Editing a minibinder against 4-oxalocrotonate tautomerase, one design at a time

The target is 4-oxalocrotonate tautomerase, a bacterial enzyme.

Target sequence: MPTIHFYCPELDEEQKQEAIEGLTEVGSEVTGIDEDNFVVYLEERTPDMVGVGGQKLSDMLAAQEEQD

Starting binder sequence: SKYDIDIFLYPGEDGYEPEAILANGSRYGAKLIDGKIEFYVIFEADDDDDDDDDDFSEELVEELFKELFKVLIKVINQ

In silico complex, binder last:
Amino acid sequence: MPTIHFYCPELDEEQKQEAIEGLTEVGSEVTGIDEDNFVVYLEERTPDMVGVGGQKLSDMLAAQEEQD
Amino acid sequence: SKYDIDIFLYPGEDGYEPEAILANGSRYGAKLIDGKIEFYVIFEADDDDDDDDDDFSEELVEELFKELFKVLIKVINQ
């Protein structure tokens, strides 16, 4: 059973629906596996939940705002 | 499942830069440059026999990531 984890920024309800539908349809078309066998997880991550190079993303973004 | 894929969006200099990690550990990325999608290999899990094998052909993997990335761009740019 194919499983797609999409790690993404916060999405609104329309974006969530479109992502689930689109990822399922495209996954099915490319692999030939029935859409009914696809599972999609939307893994929304706020910047304080993400680390890049050992630094919290929220801290990186705050530093960028100070430069503006 | 051997068809599992993790897709990540990371902030980049010009916006989000998706990466994909397949069940076999291979990693691929994409960039939008002048309205054209450029795909690249970050790491290719080319192990001999001791790990889980790649369940996709290289052609299928590339096509899958390209098509999934097009969906993600459309969703994010709404």

Every structure and every binding outcome below was computed, not measured in a lab.

1. What binding should we expect from L60M plus E63Y, relative to the template, which for now is the starting design? Predicted binding is far worse, so the template stays. Both residues sit on the binder's long helix, and in the template both pack against the target's V30. M60 keeps that contact, while Y63 turns to the target's E29, packing on it and forming a hydrogen bond. Elsewhere, the binder's D4 loses its hydrogen bond to the backbone of the target's T3, and E67 lets go of V30. The new polar contact probably doesn't repay those losses, though the pair can't be separated here.

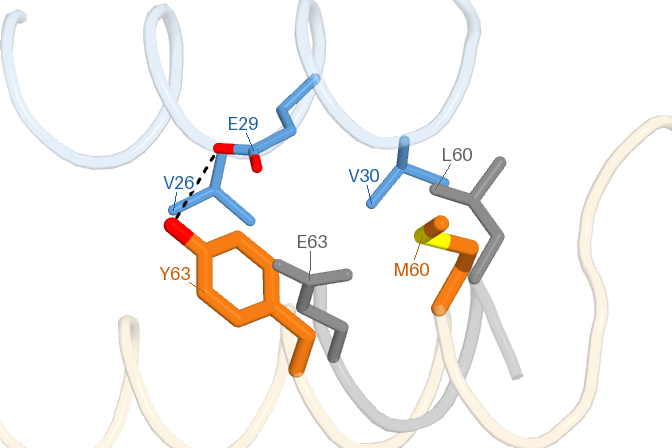
Close-up of L60M and E63Y near the target's V26, E29 and V30, with the old side chains in gray, the new ones in orange and the target's residues in blue. Throughout, dashed lines are the polar contacts of just the one model drawn; the discussion ignores those that don't recur across predictions.

2. Would swapping the template for the D4E, I7L design improve our hit against the target? No, the model calls it a lateral change, and the template stays. D4 lies in the loop before the binder's first strand, where it hydrogen-bonds to the backbone of the target's T3; E4 hydrogen-bonds to the target's H5 instead. I7, on that strand, pairs backbone to backbone with the target's H5 and Y7 and packs on F6. L7 keeps all of this and also touches I4 and L23. Both substitutions preserve the basic chemistry, acid for acid and greasy for greasy, which may be why little shifts.

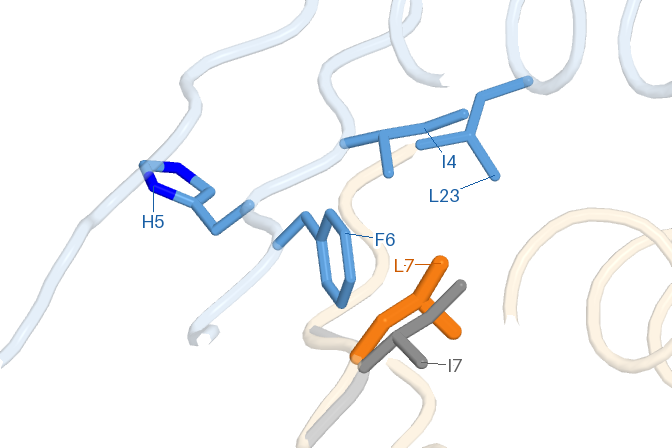
Close-up of I7L beside the target's I4, H5, F6 and L23.

3. Is I7W with L9M something I'd regret ordering, binding-wise? Probably; predicted binding gets much worse, and the template is kept. In the template, I7 and L9 are neighbors on the first strand. Both pack on the target's F6, and both hydrogen-bond through their backbones to the target's strand. With the substitutions, the model can't place either residue with confidence, so there are no new contacts to compare. Tryptophan is much bulkier than isoleucine and may not fit, but L9M changed at the same time and could share the blame.

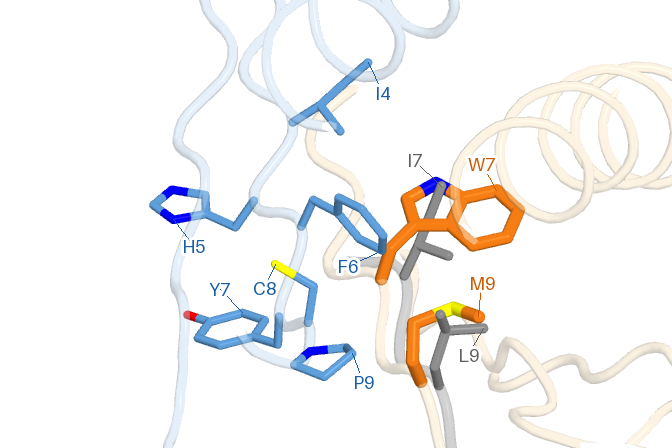
Close-up of I7W and L9M with the target's I4, H5, F6, Y7, C8 and P9.

4. How should L68F bind relative to the template? Predicted binding is about the same, so the template doesn't change. L68 faces the target from the middle of the helix, packing on L23 and V26. F68 holds both contacts and adds the target's I4 and G27. Against that, D4 loses its contacts with the target's T3, and E67 no longer packs on V30. One greasy side chain replaces another, and the larger ring's extra contacts are perhaps canceled by what slips elsewhere.

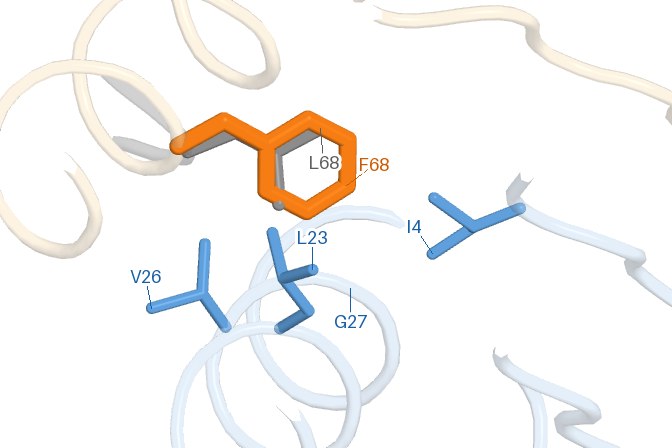
Close-up of L68F beside the target's I4, L23, V26 and G27.

5. Would swapping the template for the I7Q design improve our hit? No, it's a large predicted setback, and the template stays. This substitution comes alone, so the result belongs to position 7. The isoleucine packs on the target's F6 while its backbone pairs with H5 and Y7. For Q7, the model finds no placement it trusts. The likely reason is polarity: glutamine puts an amide where a greasy side chain had been resting against an aromatic ring.

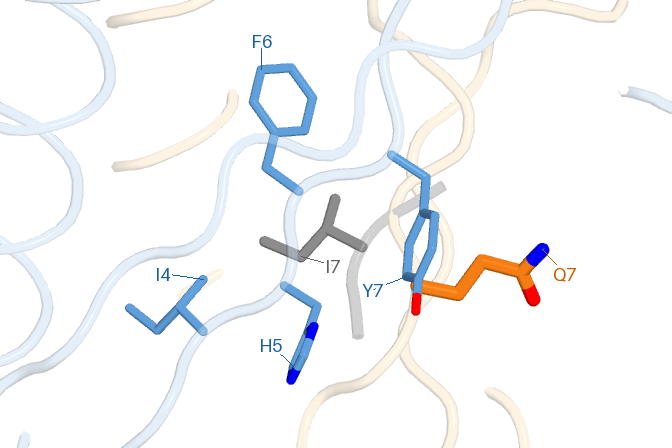
Close-up of I7Q, shown in the earlier design's pose, with the target's I4, H5, F6 and Y7.

6. Is F8I with E67D something I'd regret ordering? Not really; binding is predicted to be unchanged, and the template remains in place. F8, on the first strand, packs on the target's Y7, and so does I8. E67, on the helix, packs on V26 and V30, but D67 has no steady contact with the target. L9 gains a contact with C8, while E63 loses V30, V71 loses V26 and Q78 loses its hydrogen bond to the target's E18. Aspartate is shorter than glutamate and probably can't reach, yet the design seems to absorb the loss.

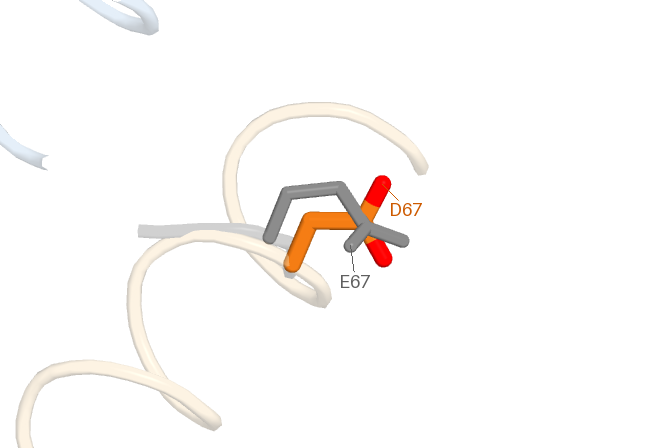
Close-up of E67D, with no target residue close enough to be drawn.

7. What should we expect from F8I plus V75N, relative to the template? Binding is predicted to improve, so this design becomes the new template, carrying I8 and N75. As before, I8 keeps the contact with the target's Y7. V75, near the end of the helix, had packed on Q15, E18 and A19 and used its backbone to hydrogen-bond to Q15. N75 instead hydrogen-bonds to the target's E18. A polar asparagine plausibly suits that charged neighbor better than valine does. F8I looked neutral alongside E67D, which hints that N75 matters more here, but no design tests either one alone.

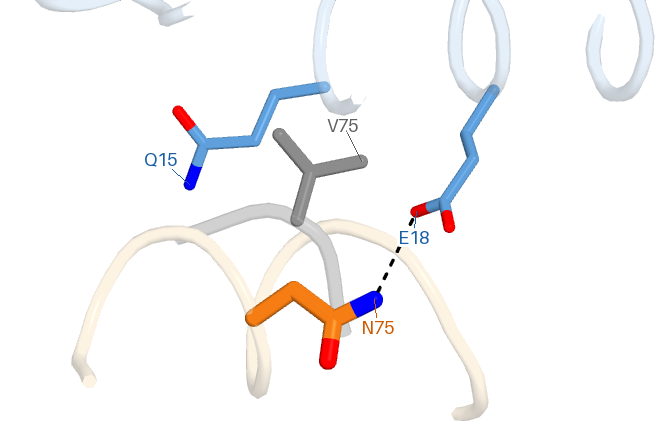
Close-up of V75N near the target's Q15 and E18.

8. Would the I7M, Y16E design improve on the template? No, it's predicted to be a large setback, and the template stays. I7 is still paired with the target's H5 and Y7, packing on I4 and F6. Y16, on the binder's second strand, packs on the target's P9. Neither M7 nor E16 gets a confident placement. Swapping tyrosine's ring for a charged glutamate probably weakens the contact with proline. Polarity can't be held against methionine, however, and the design doesn't show which substitution does the damage.

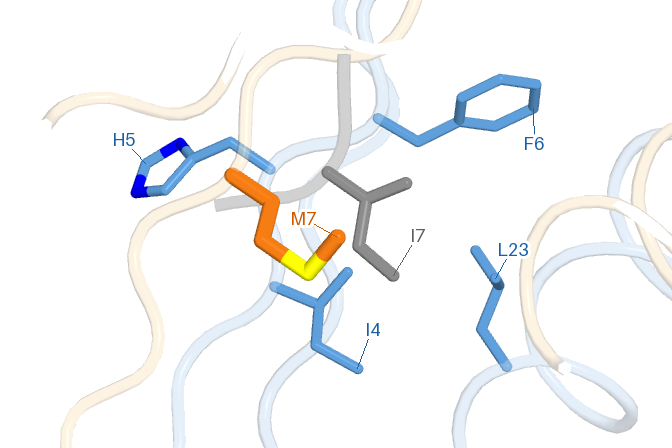
Close-up of I7M beside the target's I4, H5, F6 and L23.

9. Is L64V something I'd regret ordering, binding-wise? Probably; predicted binding gets worse, and the template is kept. L64 sits on the helix and packs on the target's L23 and V26. V64 makes no steady contact, and the binder as a whole settles into a different pose. Valine is shorter than leucine, so it may simply not reach those two residues. Because the pose moves too, the contacts alone can't say how much of the loss begins at this side chain.

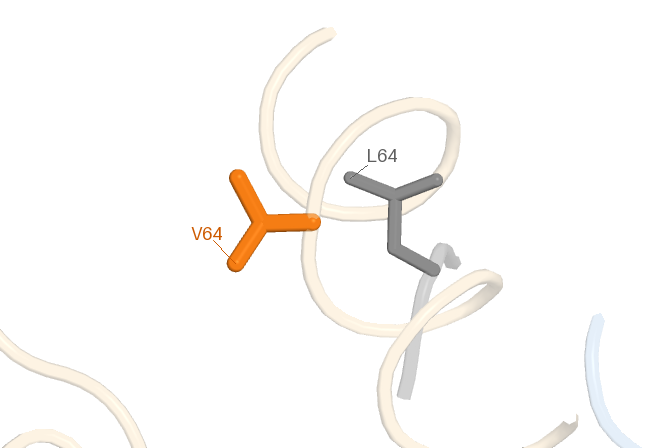
Close-up of L64V, with no target residue close enough to be drawn.

10. How should Y3D plus L60S bind, relative to the template? Predicted binding is far worse, and the template doesn't change. Y3, in the loop before the first strand, packs on the target's P2, T31 and I33. L60, near the start of the helix, packs on V30 and T31. Neither D3 nor S60 can be placed with confidence. Each substitution replaces a large, mostly greasy side chain with a small polar one, a poor match for neighbors such as I33 and V30. Either could be responsible, or both.

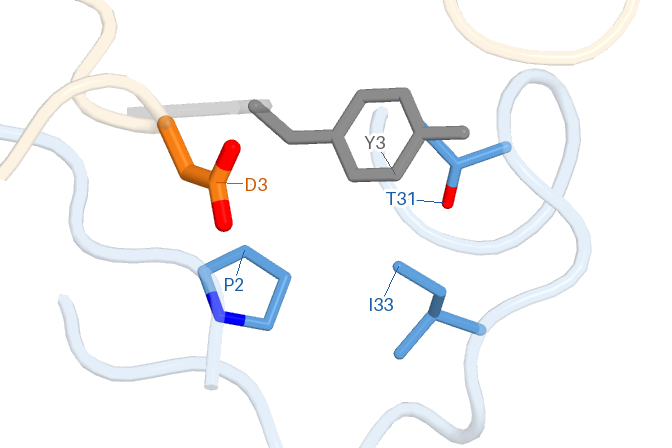
Close-up of Y3D, shown in the earlier design's pose, with the target's P2, T31 and I33.

11. Would swapping the template for the L68M, I76F design improve our hit? No, the model expects a setback, so the template stays. L68 packs on the target's F6 and L23, and M68 keeps only F6. I76, near the end of the helix, packs on L11, while F76 finds no steady contact. V71 picks up E18 and A19, which evidently isn't enough. The likely cost is lost greasy contact, but the two substitutions arrive together, and position 68 tolerated phenylalanine earlier.

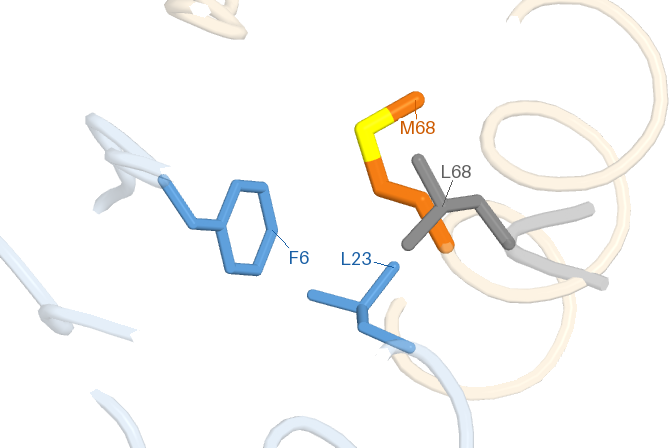
Close-up of L68M beside the target's F6 and L23.

12. Is E63I with N75Q something I'd regret ordering? Not really; predicted binding is unchanged, and the template stays put. I63 packs on the target's V30, just as E63 did. At position 75, the hydrogen bond from N75 to the target's E18 disappears, and Q75 only grazes Q15. Several small contacts fade as well: E59 with V30, L60 with T31, and E67 with G22. A greasy isoleucine should suit V30, which may offset the losses, though nothing here tests that separately.

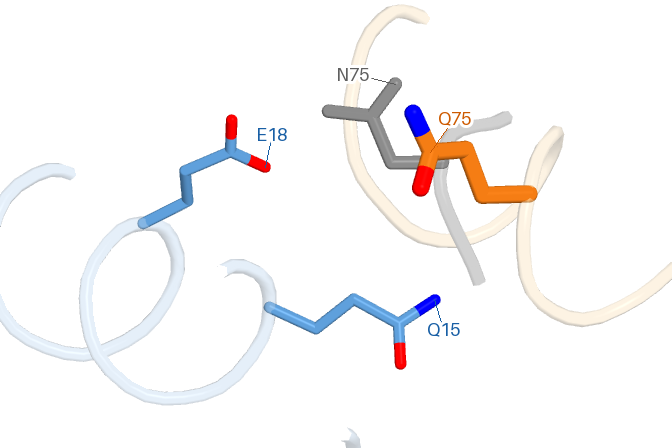
Close-up of N75Q near the target's Q15 and E18.

13. What should we expect from D55F plus F56K, relative to the template? Binding is predicted to improve, and this design becomes the new template. Both residues lie in the loop leading into the helix. Before, D55 had no steady contact and F56 packed on the target's V30 and T31. Now F55 touches those same two residues, but only lightly, and K56 has no steady contact. V71 gains E18 and L72 gains L11 and Q15, while N75 loses its hydrogen bond to E18. These contacts don't clearly explain the gain, and the credit can't be divided.

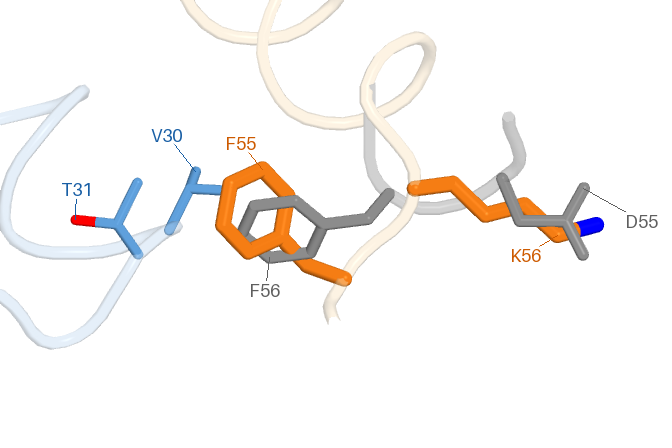
Close-up of D55F and F56K with the target's V30 and T31.

14. Would the L64N design improve on the template? Yes, a predicted improvement, and it takes over as the template. The substitution stands alone. L64 had packed on the target's L23 and V26, whereas N64 packs on V30. Nearby, K56 now pairs backbone to backbone with V30 and packs on V30 and T31. Some strand contacts fade, including D6 with Y7 and I7 with I4. Valine did poorly here, so reduced size alone doesn't explain the gain; asparagine's polarity may be what suits this spot.

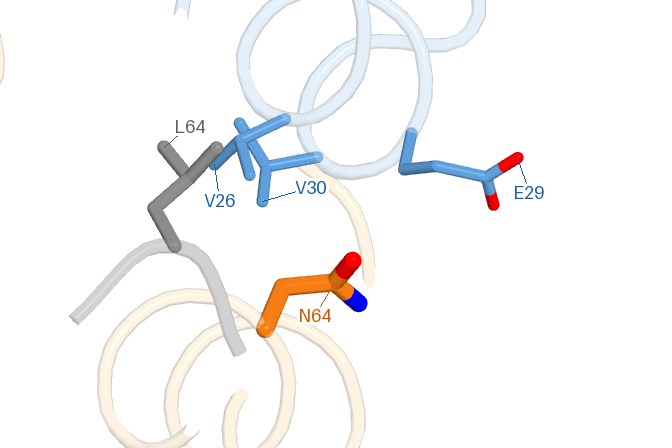
Close-up of L64N near the target's V26, E29 and V30.

15. Is I5Q with L72N something I'd regret ordering, binding-wise? Probably; predicted binding gets much worse, and the template is kept. I5, on the first strand, pairs through its backbone with the target's T3 and H5. L72, on the helix, packs on F6. Neither Q5 nor N72 has a placement the model trusts. Both substitutions put a polar amide where a greasy side chain had been, and L72's aromatic partner offers little to such a group. The design doesn't reveal which change costs more.

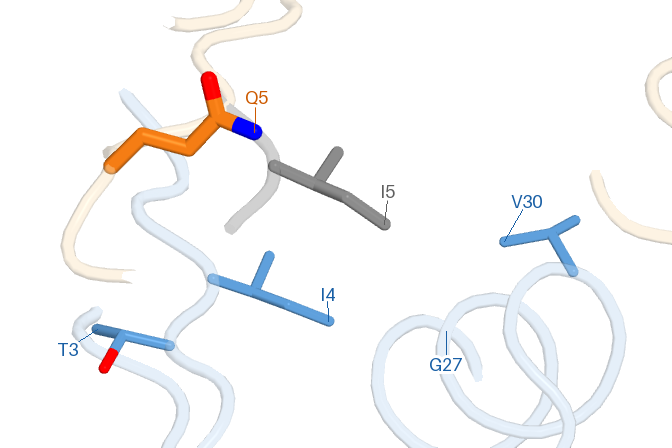
Close-up of I5Q, shown in the earlier design's pose, with the target's T3, I4, G27 and V30.

16. How should Y10F plus N64L bind, relative to the template? Predicted binding is worse, so the template stays. Residue 10, on the first strand, has no steady contact with the target as either tyrosine or phenylalanine. L64 packs on the target's E29 and V30, where N64 packed on V30 alone. D6 regains Y7, but K56 loses T31. More contact at position 64 doesn't bring better predicted binding. Since L64N helped by itself, undoing it is the likelier cause, though Y10F can't be cleared.

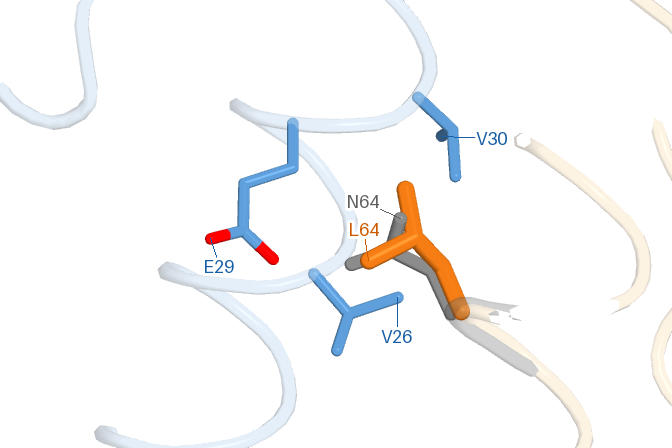
Close-up of N64L near the target's V26, E29 and V30.

The best design overall is therefore the one from the fourteenth round, carrying F8I, V75N, D55F, F56K and L64N. It is predicted to bind far better than the starting design.

Best design sequence: SKYDIDIILYPGEDGYEPEAILANGSRYGAKLIDGKIEFYVIFEADDDDDDDDDFKSEELVEENFKELFKVLIKNINQ

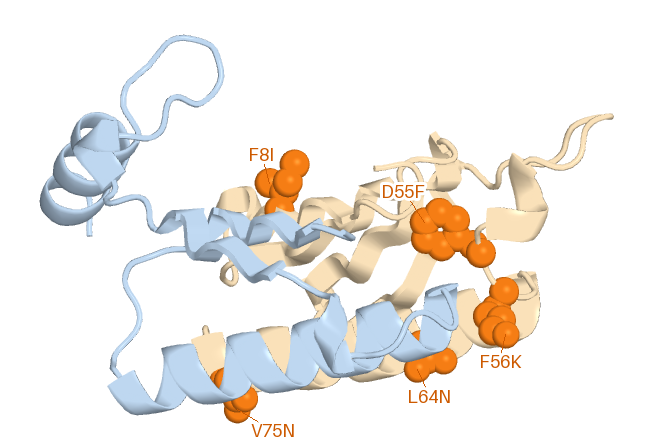
The whole final complex, with the target in pale blue, the binder in pale orange, and the side chains that differ from the start as orange spheres.

What does this target want from a binder? The predictions favor a first strand that pairs with the target's strand from T3 to Y7, with a greasy side chain at position 7 resting on F6. Leucine is tolerated there, but glutamine is not, and the designs with tryptophan or methionine also fared badly, each alongside a second change. It seems wise to leave I5 and L9 alone too, though neither was tested by itself. Position 8 accepts isoleucine in place of phenylalanine against Y7.

On the helix, L68 and L72 meet F6 and its greasy neighbors. Phenylalanine is acceptable at 68, and a polar residue at 72 looks risky. Position 64 is different: asparagine beats leucine, and valine does poorly. Position 75, near Q15 and E18, appears to welcome a polar residue, with asparagine part of one improvement. Around V30 and T31, the pairing of F55 and K56 is favored, but only as a pair.

At the edges, keep the rings of Y3 near P2 and I33 and of Y16 near P9, and be wary of small polar or charged replacements there. Above all, don't count contacts: several designs gained some and were still predicted to bind no better.